# Nanobody Contacts on a KaiB-Family Protein: Worked Problems

The target is a circadian clock KaiB family protein from Alphaproteobacteria.

Target sequence: MDLVETPSSGAVLRLRLYVARSTPNSVRAEHNLSLILDGLDLGTTPPELEIIDVFSQPRRAITDGIIVTPTLICQAADKRLFLMGDLTDHAQVRRVLMDLMTA

Starting nanobody, numbered sequentially from its first residue: QVQLQESGGGLVQAGGSLRLTCALSERSVTTLAMGWFRQPPGKEREFVASLVVSDGSTHYTDSVKGRFTISRDNAENTLYLQMNSLKTEDTAVYYCAAAVAIRGYKNVGDLYWGQGTQVTVSS

This is the structural model for those sequences.
């Protein structure tokens, strides 16, 4: 039985990483995000994560207002922000995600 | 209160030129990136061009390369799109977008959109 957890409004961390496939910065961003999330304690609800190629899904990139790649869109409750770049500073990114969840 | 306002649109003959301007209302913010998007009649909004402020790098969709130039005036926090050799296919509402830094961060911010300016290219 697949148990699908229904997110409450504002509690679920939603992450969308927009990439341009075949570019070095995007590859690094995907790798770094994986490592960042492995070290992040979100309690009972894992984040909703999507990796979106702007060339294969351009409508989604437009909806999120993606100006450059890679860009991580982070959303929790009514709060939304982005992080530009390859996410090399794991500690900064973790801090931003934790602040988004608790604020 | 960040607001973006586009101007410079209008009616132009194919082969002609237009220059779009996008003004950011707040001068005290740090802008990380800016870009232009367009929505052709009956079609979805699409990416046109972008500029990363820190290093000045630019990116263009293939259909406009060599014809359009994105640029920015740092002192006035104003983005431009110079559109040359216009084609009827360039007819669209053009939108400006900006990624604006959250205070205390260099790569974390929020996204803002303008209201759009109409460009109509007649044959």
């Amino acid at each position: 039985m697949d148990l699908v957890e229904t997110p409450s409004s504002g509690a679920v961390l939603r992450l969308r990483l927009y990439v341009a496939r075949s570019t070095p910065n995007s590859v690094r961003a995907e790798h770094n995000l994986s490592l960042i999330l492995d070290g992040l304690d979100l309690g009972t609800t894992p984040p909703e994560l999507e990796i979106i190629d702007v060339f294969s899904q351009p409508r989604r990139a437009i909806t999120d207002g993606i100006i450059v790649t890679p860009t991580l869109i982070c959303q929790a409750a009514d709060k939304r922000l982005f992080l530009m770049g390859d996410l090399t500073d794991h500690a900064q990114v973790r801090r931003v995600l934790m602040d988004l969840m608790t604020a | 209160q960040v607001q973006l306002q586009e101007s410079g649109g209008g009616l132009v003959q194919a082969g002609g030129s237009l220059r779009l301007t996008c003004a950011l209302s707040e001068r005290s913010v740090t802008t990380l990136a800016m870009g232009w998007f367009r929505q052709p009649p009956g079609k979805e909004r699409e990416f046109v061009a972008s500029l990363v402020v820190s290093d000045g790098s630019t990116h263009y969709t293939d259909s406009v390369k060599g014809r359009f130039t994105i640029s920015r005036d740092n002192a006035e926090n104003t983005l431009y799109l110079q559109m040359n050799s216009l084609k009827t296919e360039d007819t669209a509402v053009y939108y400006c977008a900006a990624a604006v830094a959250i205070r205390g961060y260099k790569n974390v911010g929020d996204l803002y959109w303008g209201q759009g300016t109409q460009v109509t290219v007649s044959s």

The structures and the binding effects in these problems are all computed, the effects being judged by a model's view of the interface, and nothing here was measured.

## CDR2 at position 50

Problem 1. The current lead is the starting design. A step makes two mutations in the binder: Ser50Val in CDR2 and Asp110Asn in CDR3. Does the pair help?

Solution. No, predicted affinity decreases sharply, and the lead stays as it was. In the lead, the side chain of binder Ser50 hydrogen-bonds to the backbone of target Ile67 and also rests against that residue. Binder Asp110 makes only slight contact with target Arg80 and Phe82. With both mutations, the model no longer places the binder with confidence, so there are no new contacts to read. One likely factor is that valine's side chain cannot form the hydrogen bond serine makes, but the two mutations are not separated here.

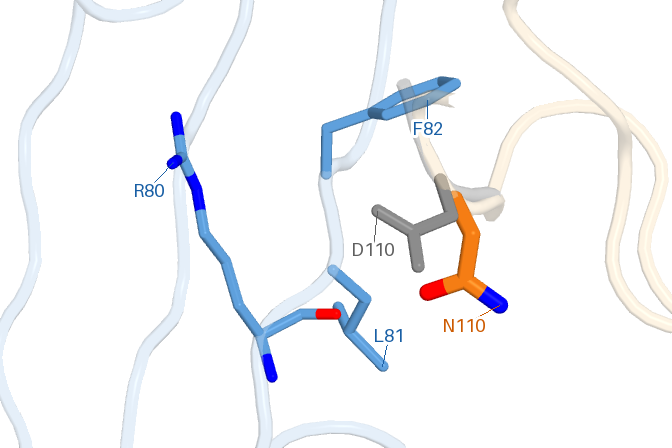
Close-up of Asp110Asn with target residues Arg80, Leu81 and Phe82; the old side chain is gray, the new one orange and the target's residues blue. The close-ups each come from a single predicted structure, whose polar contacts are dashed; the text counts only contacts that most of the models share.

Problem 2. Ser50Thr is made alone on the same lead. Threonine keeps serine's hydroxyl group and adds a methyl group. Is that a safe exchange?

Solution. The mutation is predicted to weaken binding, and the lead is unchanged. Thr50 has only a slight contact with target Ile67, and the hydrogen bond to that residue's backbone is gone. Nearby, binder Val52 also loses its packing against target Val68. The extra bulk probably disturbs a close fit, since the hydroxyl group is still present.

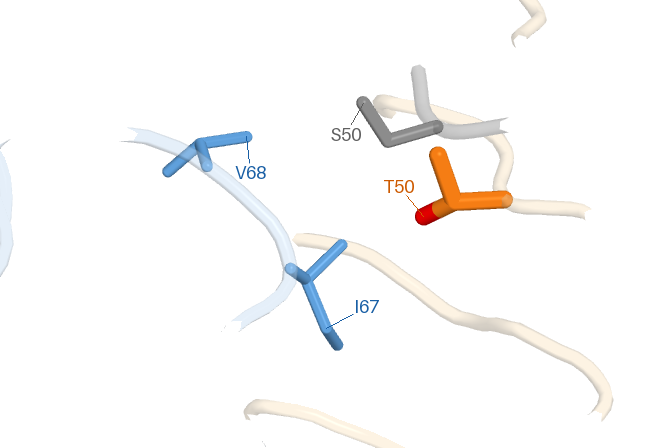
Close-up of Ser50Thr with target residues Ile67 and Val68.

## CDR3 from position 105 to 110

Problem 3. Asp110Tyr replaces a small, negatively charged CDR3 side chain of the binder with a large aromatic one. What should happen?

Solution. This step is predicted to strengthen binding, and the mutation is carried forward into a new current lead. Asp110 hardly met the target, whereas Tyr110 lies against target Arg80 and Leu81. Two binder neighbors gain contacts as well: Tyr105 hydrogen-bonds to target Asp99, and the backbone of Lys106 hydrogen-bonds to target Gln92. Binder Asn107 gives up its side-chain hydrogen bond to the backbone of target Met84. The gain plausibly comes from tyrosine's larger surface, which covers more of the target than aspartate could.

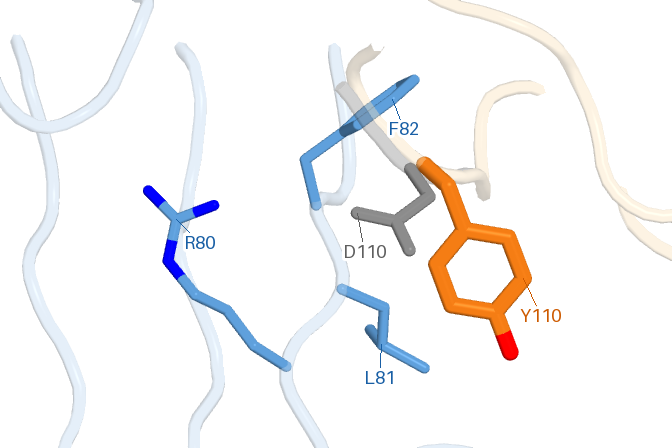
Close-up of Asp110Tyr with target residues Arg80, Leu81 and Phe82.

Problem 4. Tyr105Ile + Asn107Tyr changes two CDR3 positions of the new lead, taking an aromatic ring away from one and adding a ring at the other. Is the trade even?

Solution. It is expected to hurt badly, so neither mutation is kept. Binder Tyr105 packs against target Gln92 and Val96 and hydrogen-bonds to Asp99; Ile105 keeps only a faint touch on Val96. At position 107 the backbone pairing with target Met84 survives, but the side-chain packing there is lost. The backbone hydrogen bond from binder Lys106 to target Gln92 disappears too. Isoleucine cannot replace tyrosine's hydrogen bond, which may contribute, though this pair cannot show how much each mutation matters.

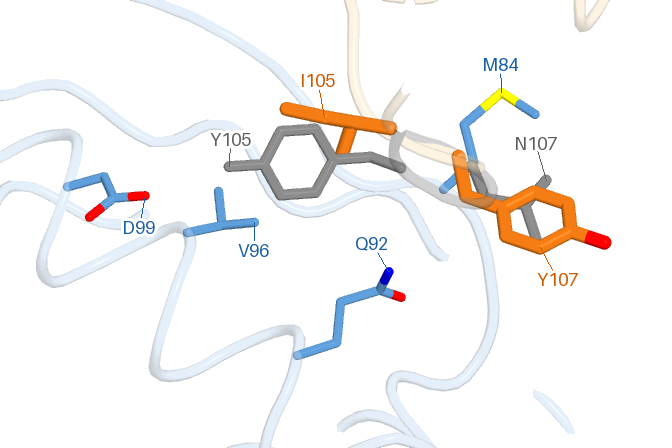
Close-up of Tyr105Ile and Asn107Tyr with target residues Met84, Gln92, Val96 and Asp99.

Problem 5. Now Asn107Tyr stands alone on the same lead, with binder Tyr105 left in place. What does it do?

Solution. Predicted affinity again falls by a large amount, and the lead stays. Tyr107 still pairs with target Met84 through the backbone but no longer packs on it, and binder Lys106 loses its backbone hydrogen bond to Gln92. In this lead, then, the mutation at 107 is harmful by itself, which leaves the share of Tyr105Ile in the previous step unknown. The lost contacts are few for so large a drop, so they explain it only in part.

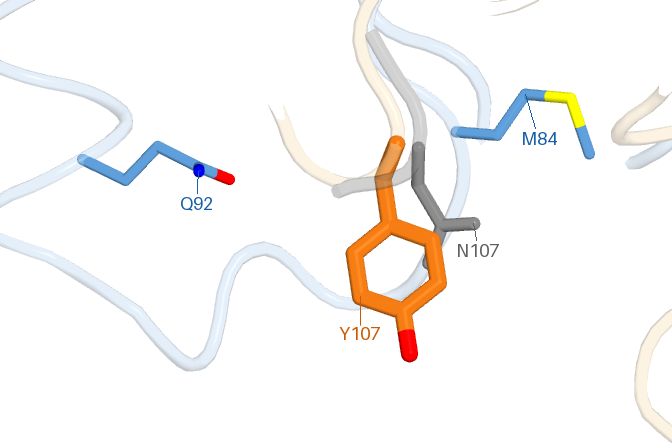
Close-up of Asn107Tyr with target residues Met84 and Gln92.

Problem 6. Lys106Pro + Tyr110Ile puts a proline into the binder's CDR3 and swaps the tyrosine at 110 for a smaller aliphatic residue. Can the loop take both?

Solution. The pair is predicted to be very harmful, and the lead does not change. Pro106 only grazes target Gln92, without the backbone hydrogen bond Lys106 made. Ile110 keeps a slight contact with target Leu81 and none with Arg80. Farther away, framework residue Glu44 of the binder loses its packing on target Arg59. Isoleucine's smaller surface may be part of the cause, but the effects of the two mutations remain tangled.

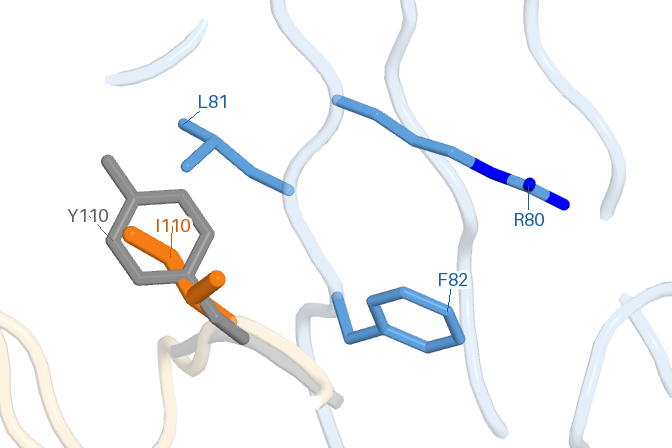
Close-up of Tyr110Ile with target residues Arg80, Leu81 and Phe82.

## CDR2 and the start and end of CDR3

Problem 7. Val52Ile + Ala99Ile enlarges two hydrophobic side chains of the binder, one in CDR2 and one early in CDR3. Is there room for them?

Solution. There appears to be: the step is predicted to strengthen binding by a large margin, and both mutations enter the current lead. Ile52 packs on target Val68, just as Val52 did. Ala99 already lay against target Phe82 and Met84, and Ile99 keeps both contacts while adding Ile67. A larger greasy side chain among hydrophobic target residues is a reasonable explanation, and the added contact is at 99. Still, the mutations were made together, so neither can claim the gain.

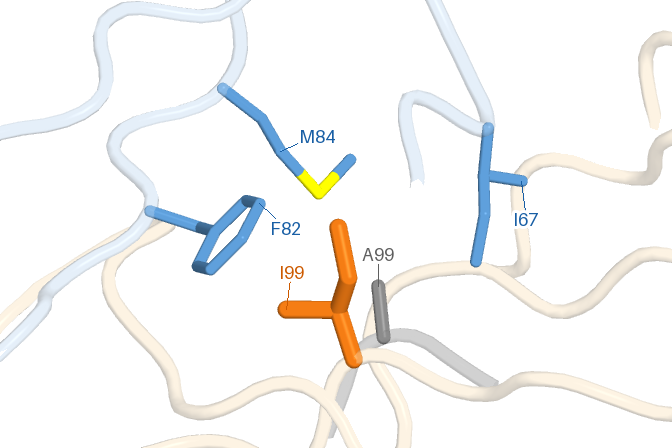
Close-up of Ala99Ile with target residues Ile67, Phe82 and Met84.

Problem 8. Ala101Ser adds one hydroxyl group in CDR3 of this improved lead. Does the extra polarity matter?

Solution. Hardly: predicted affinity stays about the same, and the lead is kept. Neither Ala101 nor Ser101 holds a steady contact with the target, which fits the flat result. The one recorded change is elsewhere, where binder Tyr110 now packs on target Arg80, with no clear benefit.

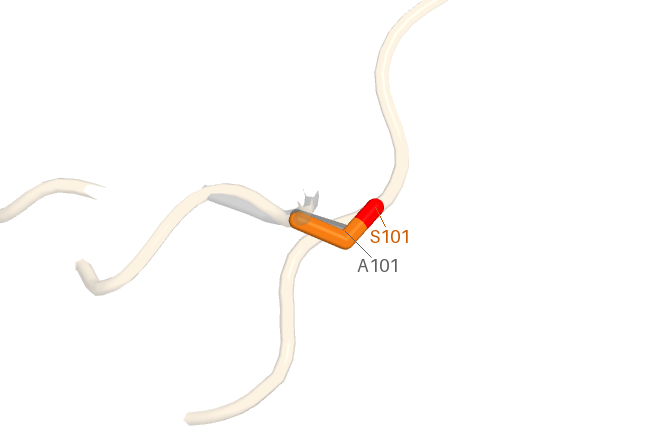
Close-up of Ala101Ser, where no target residue is close enough to be drawn.

Problem 9. Ala98Leu + Leu111Thr makes one end of the binder's CDR3 bulkier and the other end smaller and more polar. How does the lead respond?

Solution. Poorly; a large loss of affinity is predicted, and neither mutation is retained. Ala98 just brushes target Ile67, and Leu98 has no steady contact at all. Leu111 packs on target Gly65 and Phe82, while Thr111 keeps only Phe82. Threonine offers less hydrophobic surface than leucine, which may account for some of the loss, but the share due to position 98 is unknown.

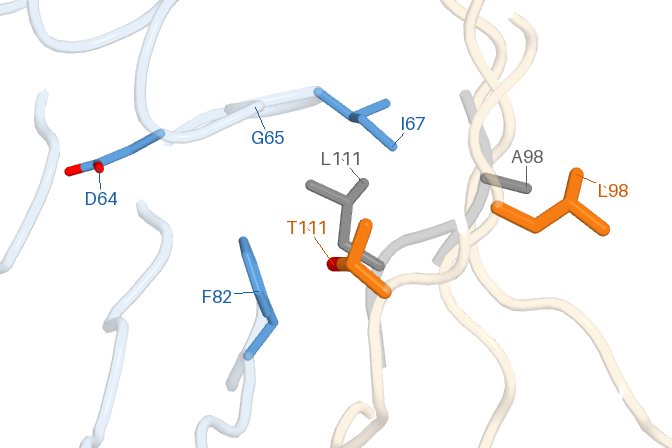
Close-up of Leu111Thr and Ala98Leu with target residues Asp64, Gly65, Ile67 and Phe82.

Problem 10. Gly109Phe gives a large aromatic side chain to a CDR3 position of the binder that had none. Is this another gap to fill?

Solution. The prediction says no: the mutation is expected to hurt severely, and the lead stands. Gly109 pairs backbone to backbone with target Phe82. With Phe109, the model finds no placement it can trust, so the fate of that pairing cannot be read. The likely reason is size, because a bulky ring may not fit where the two backbones run so close.

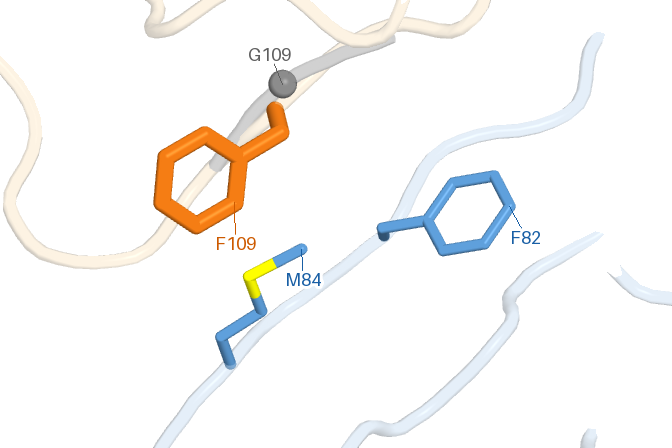
Close-up of Gly109Phe with target residues Phe82 and Met84.

Problem 11. Ala98Leu + Tyr110Ala enlarges one CDR3 side chain of the binder and cuts another down to a methyl group. What is the net effect?

Solution. Predicted affinity decreases greatly, and the lead is unchanged. The binder shifts on the target. Tyr110 had packed on target Leu81; Ala110 lightly touches Ile67 and Val68 instead. Leu98 again has no steady contact. The shift also costs the Ser50 hydrogen bond to the backbone of Ile67, the backbone hydrogen bond from binder Gly104 to target Arg95, and the packing of binder Tyr105 on Arg95. Alanine is too small to cover what tyrosine covered, which may loosen the pose, yet Ala98Leu could be involved as well.

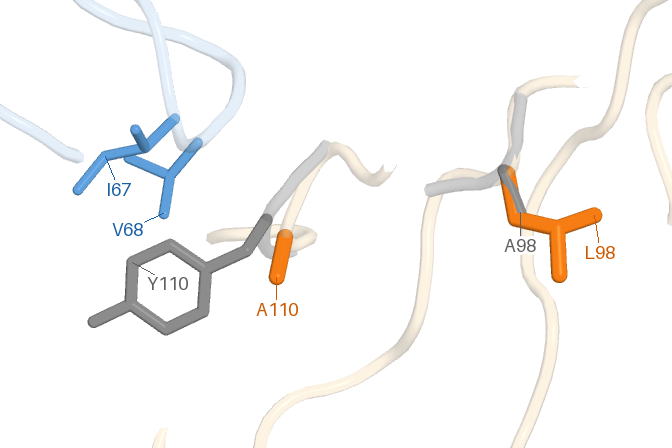
Close-up of Tyr110Ala and Ala98Leu, with the old binder laid onto the new pose and target residues Ile67 and Val68 drawn.

## CDR3 across the target's strand and helix

Problem 12. Asn107Tyr returns, this time on the lead that carries Ile52 and Ile99. Does the earlier verdict hold?

Solution. It does not. Here the mutation is predicted to be harmless, with affinity about level, and the lead keeps Asn107. Tyr107 retains both the backbone pairing with target Met84 and the packing on it; in the earlier lead, that packing was lost. The same mutation can therefore fare differently in a different background, though the contacts do not show why this lead tolerates it.

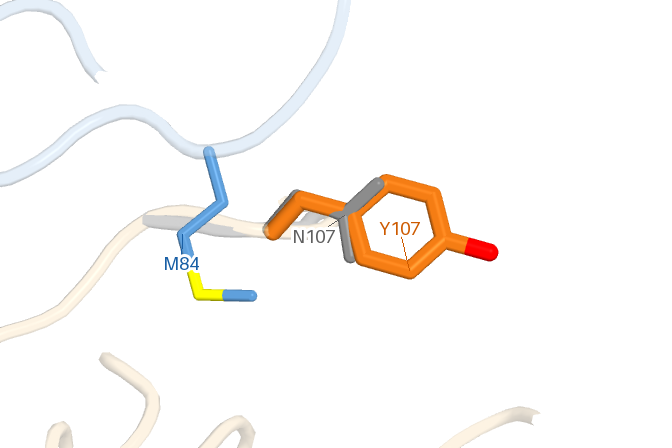
Close-up of Asn107Tyr with target residue Met84.

Problem 13. Ile102Phe + Lys106Leu places an aromatic ring at one CDR3 position of the binder and removes a positive charge at another. Which way does the balance tip?

Solution. Neither way: predicted affinity is essentially unchanged, and the lead remains. Phe102 packs on target Leu81, which Ile102 only skimmed. Leu106 loses the backbone hydrogen bond to target Gln92. Around them, binder Arg103 forms a salt bridge with target Asp99, the side chain of Asn107 hydrogen-bonds to the backbone of Met84, and Tyr110 packs on Arg80. Against that, Gly104 loses its backbone hydrogen bond to Arg95, Tyr105 its packing on Arg95, and Asn107 its packing on Met84. Gains and losses may simply offset each other.

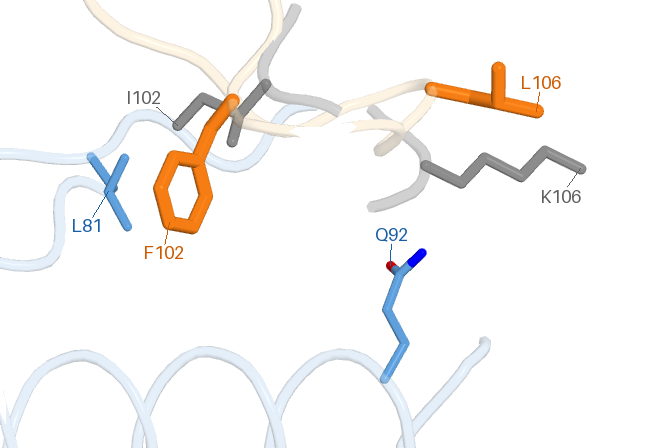
Close-up of Ile102Phe and Lys106Leu with target residues Leu81 and Gln92.

Problem 14. Ala98Ile + Gly109Val adds a branched hydrophobic side chain at two CDR3 positions of the binder. Is moderate bulk acceptable?

Solution. Apparently not, as the pair is predicted to be strongly harmful and the lead is kept. The model gives no dependable placement, so the light touch of Ala98 on target Ile67 and the backbone pairing of Gly109 with Phe82 cannot be followed. Added size at 109 is a plausible cause, in line with Gly109Phe, but Ala98Ile may share the blame.

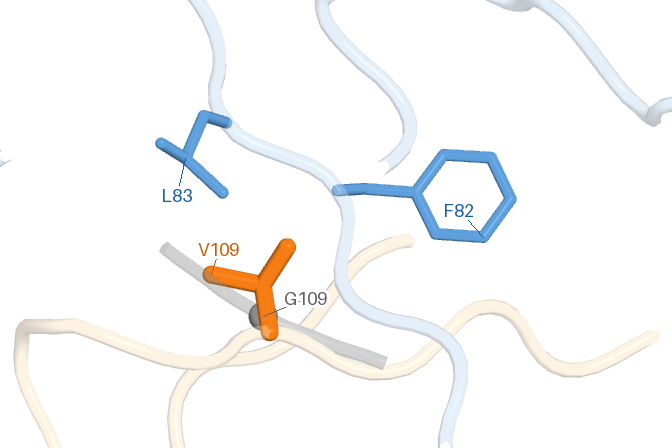
Close-up of Gly109Val, with the variant laid onto the earlier design's pose and target residues Phe82 and Leu83 drawn.

Problem 15. Val108Thr + Tyr110Met makes one CDR3 position of the binder more polar and exchanges an aromatic ring for a flexible chain. Does the interface notice?

Solution. Its contacts change, but predicted affinity holds about steady, and the lead is not replaced. Val108 packs on target Leu83, and Thr108 packs on both Leu81 and Leu83. Met110 makes only light contact with Arg80, Leu81 and Phe82, where Tyr110 packed on Leu81. Binder Ile102 gains packing on Leu81, while Tyr105 loses its packing on Gln92. The new contacts on Leu81 may make up for the weaker one at 110.

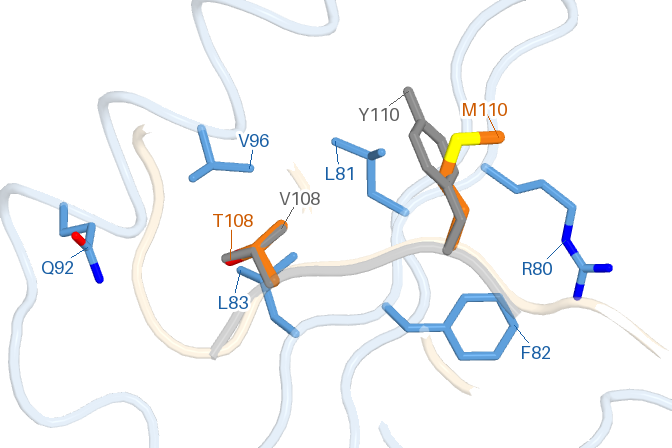
Close-up of Val108Thr and Tyr110Met with target residues Arg80, Leu81, Phe82, Leu83, Gln92 and Val96.

Problem 16. Val108Tyr swaps a compact CDR3 side chain of the binder for a large aromatic one. Does more surface mean more binding?

Solution. Not in this prediction, which has the mutation weakening binding heavily; the lead survives. The binder settles in a different pose, where Tyr108 packs on target Val68, Met84 and Gly85 rather than Leu83. Tyrosine is probably too large for the space valine occupied, so the original arrangement gives way.

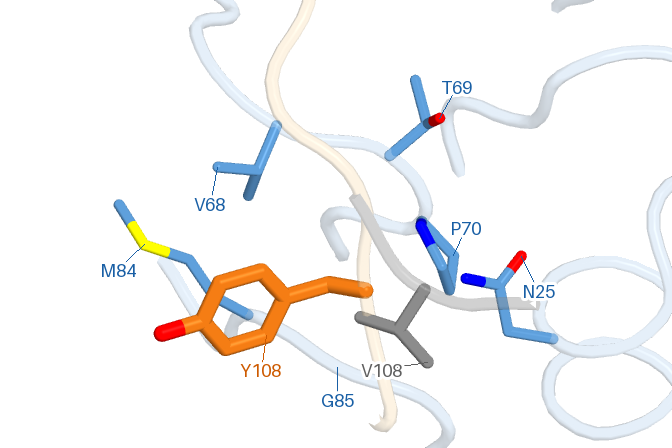
Close-up of Val108Tyr, with the old binder laid onto the new pose and target residues Asn25, Val68, Thr69, Pro70, Met84 and Gly85 drawn.

The best design overall is the lead from step 7: the starting nanobody with Asp110Tyr, Val52Ile and Ala99Ile. It is predicted to bind far better than the start.

Best design: QVQLQESGGGLVQAGGSLRLTCALSERSVTTLAMGWFRQPPGKEREFVASLIVSDGSTHYTDSVKGRFTISRDNAENTLYLQMNSLKTEDTAVYYCAAIVAIRGYKNVGYLYWGQGTQVTVSS

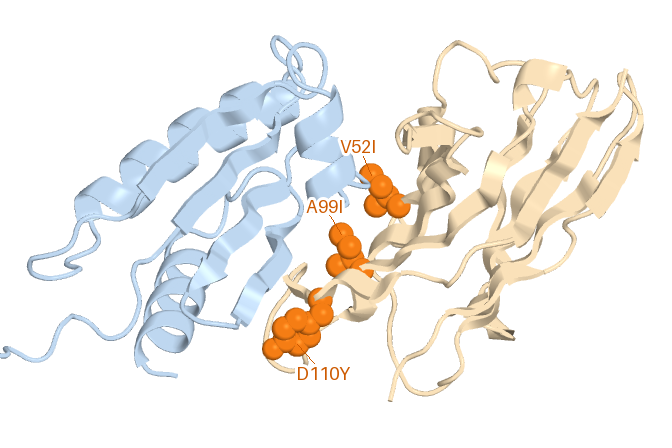
The whole final complex, with the target pale blue, the binder pale orange and the side chains that differ from the start shown as orange spheres.

## What this target wants from a binder

The predictions favor a binder whose CDR2 and CDR3 follow the hydrophobic surface formed by target Ile67, Val68 and the strand from Arg80 to Met84, with CDR3 also reaching the helix residues Gln92, Arg95, Val96 and Asp99.

At position 50, keep a small side chain that can hydrogen-bond to the backbone of Ile67. Serine does this; threonine alone is predicted to be worse, and valine fell in a pair. At 52 and 99, isoleucine is favored, although the two were only tested together.

At 109, keep glycine: phenylalanine alone is predicted to be very harmful, and valine failed alongside a change at 98. At 108, stay compact. Valine suits the site, threonine was tolerated in a pair, and tyrosine displaced the binder. At 110, tyrosine is predicted to improve on aspartate. Methionine was tolerated beside Thr108, while isoleucine and alanine appeared only in harmful pairs.

Tyr105 and Leu111 make useful-looking contacts, but their replacements were never tested alone. Larger residues at 98 appeared only in failing pairs, so alanine is the cautious choice. Position 107 depends on its background, and 101 accepts serine without predicted cost. At 106, leucine was tolerated alongside Phe102, whereas proline occurred in a harmful pair.

The broad lesson is to add hydrophobic surface where the target has room for it, and to avoid bulk where the two backbones pair closely.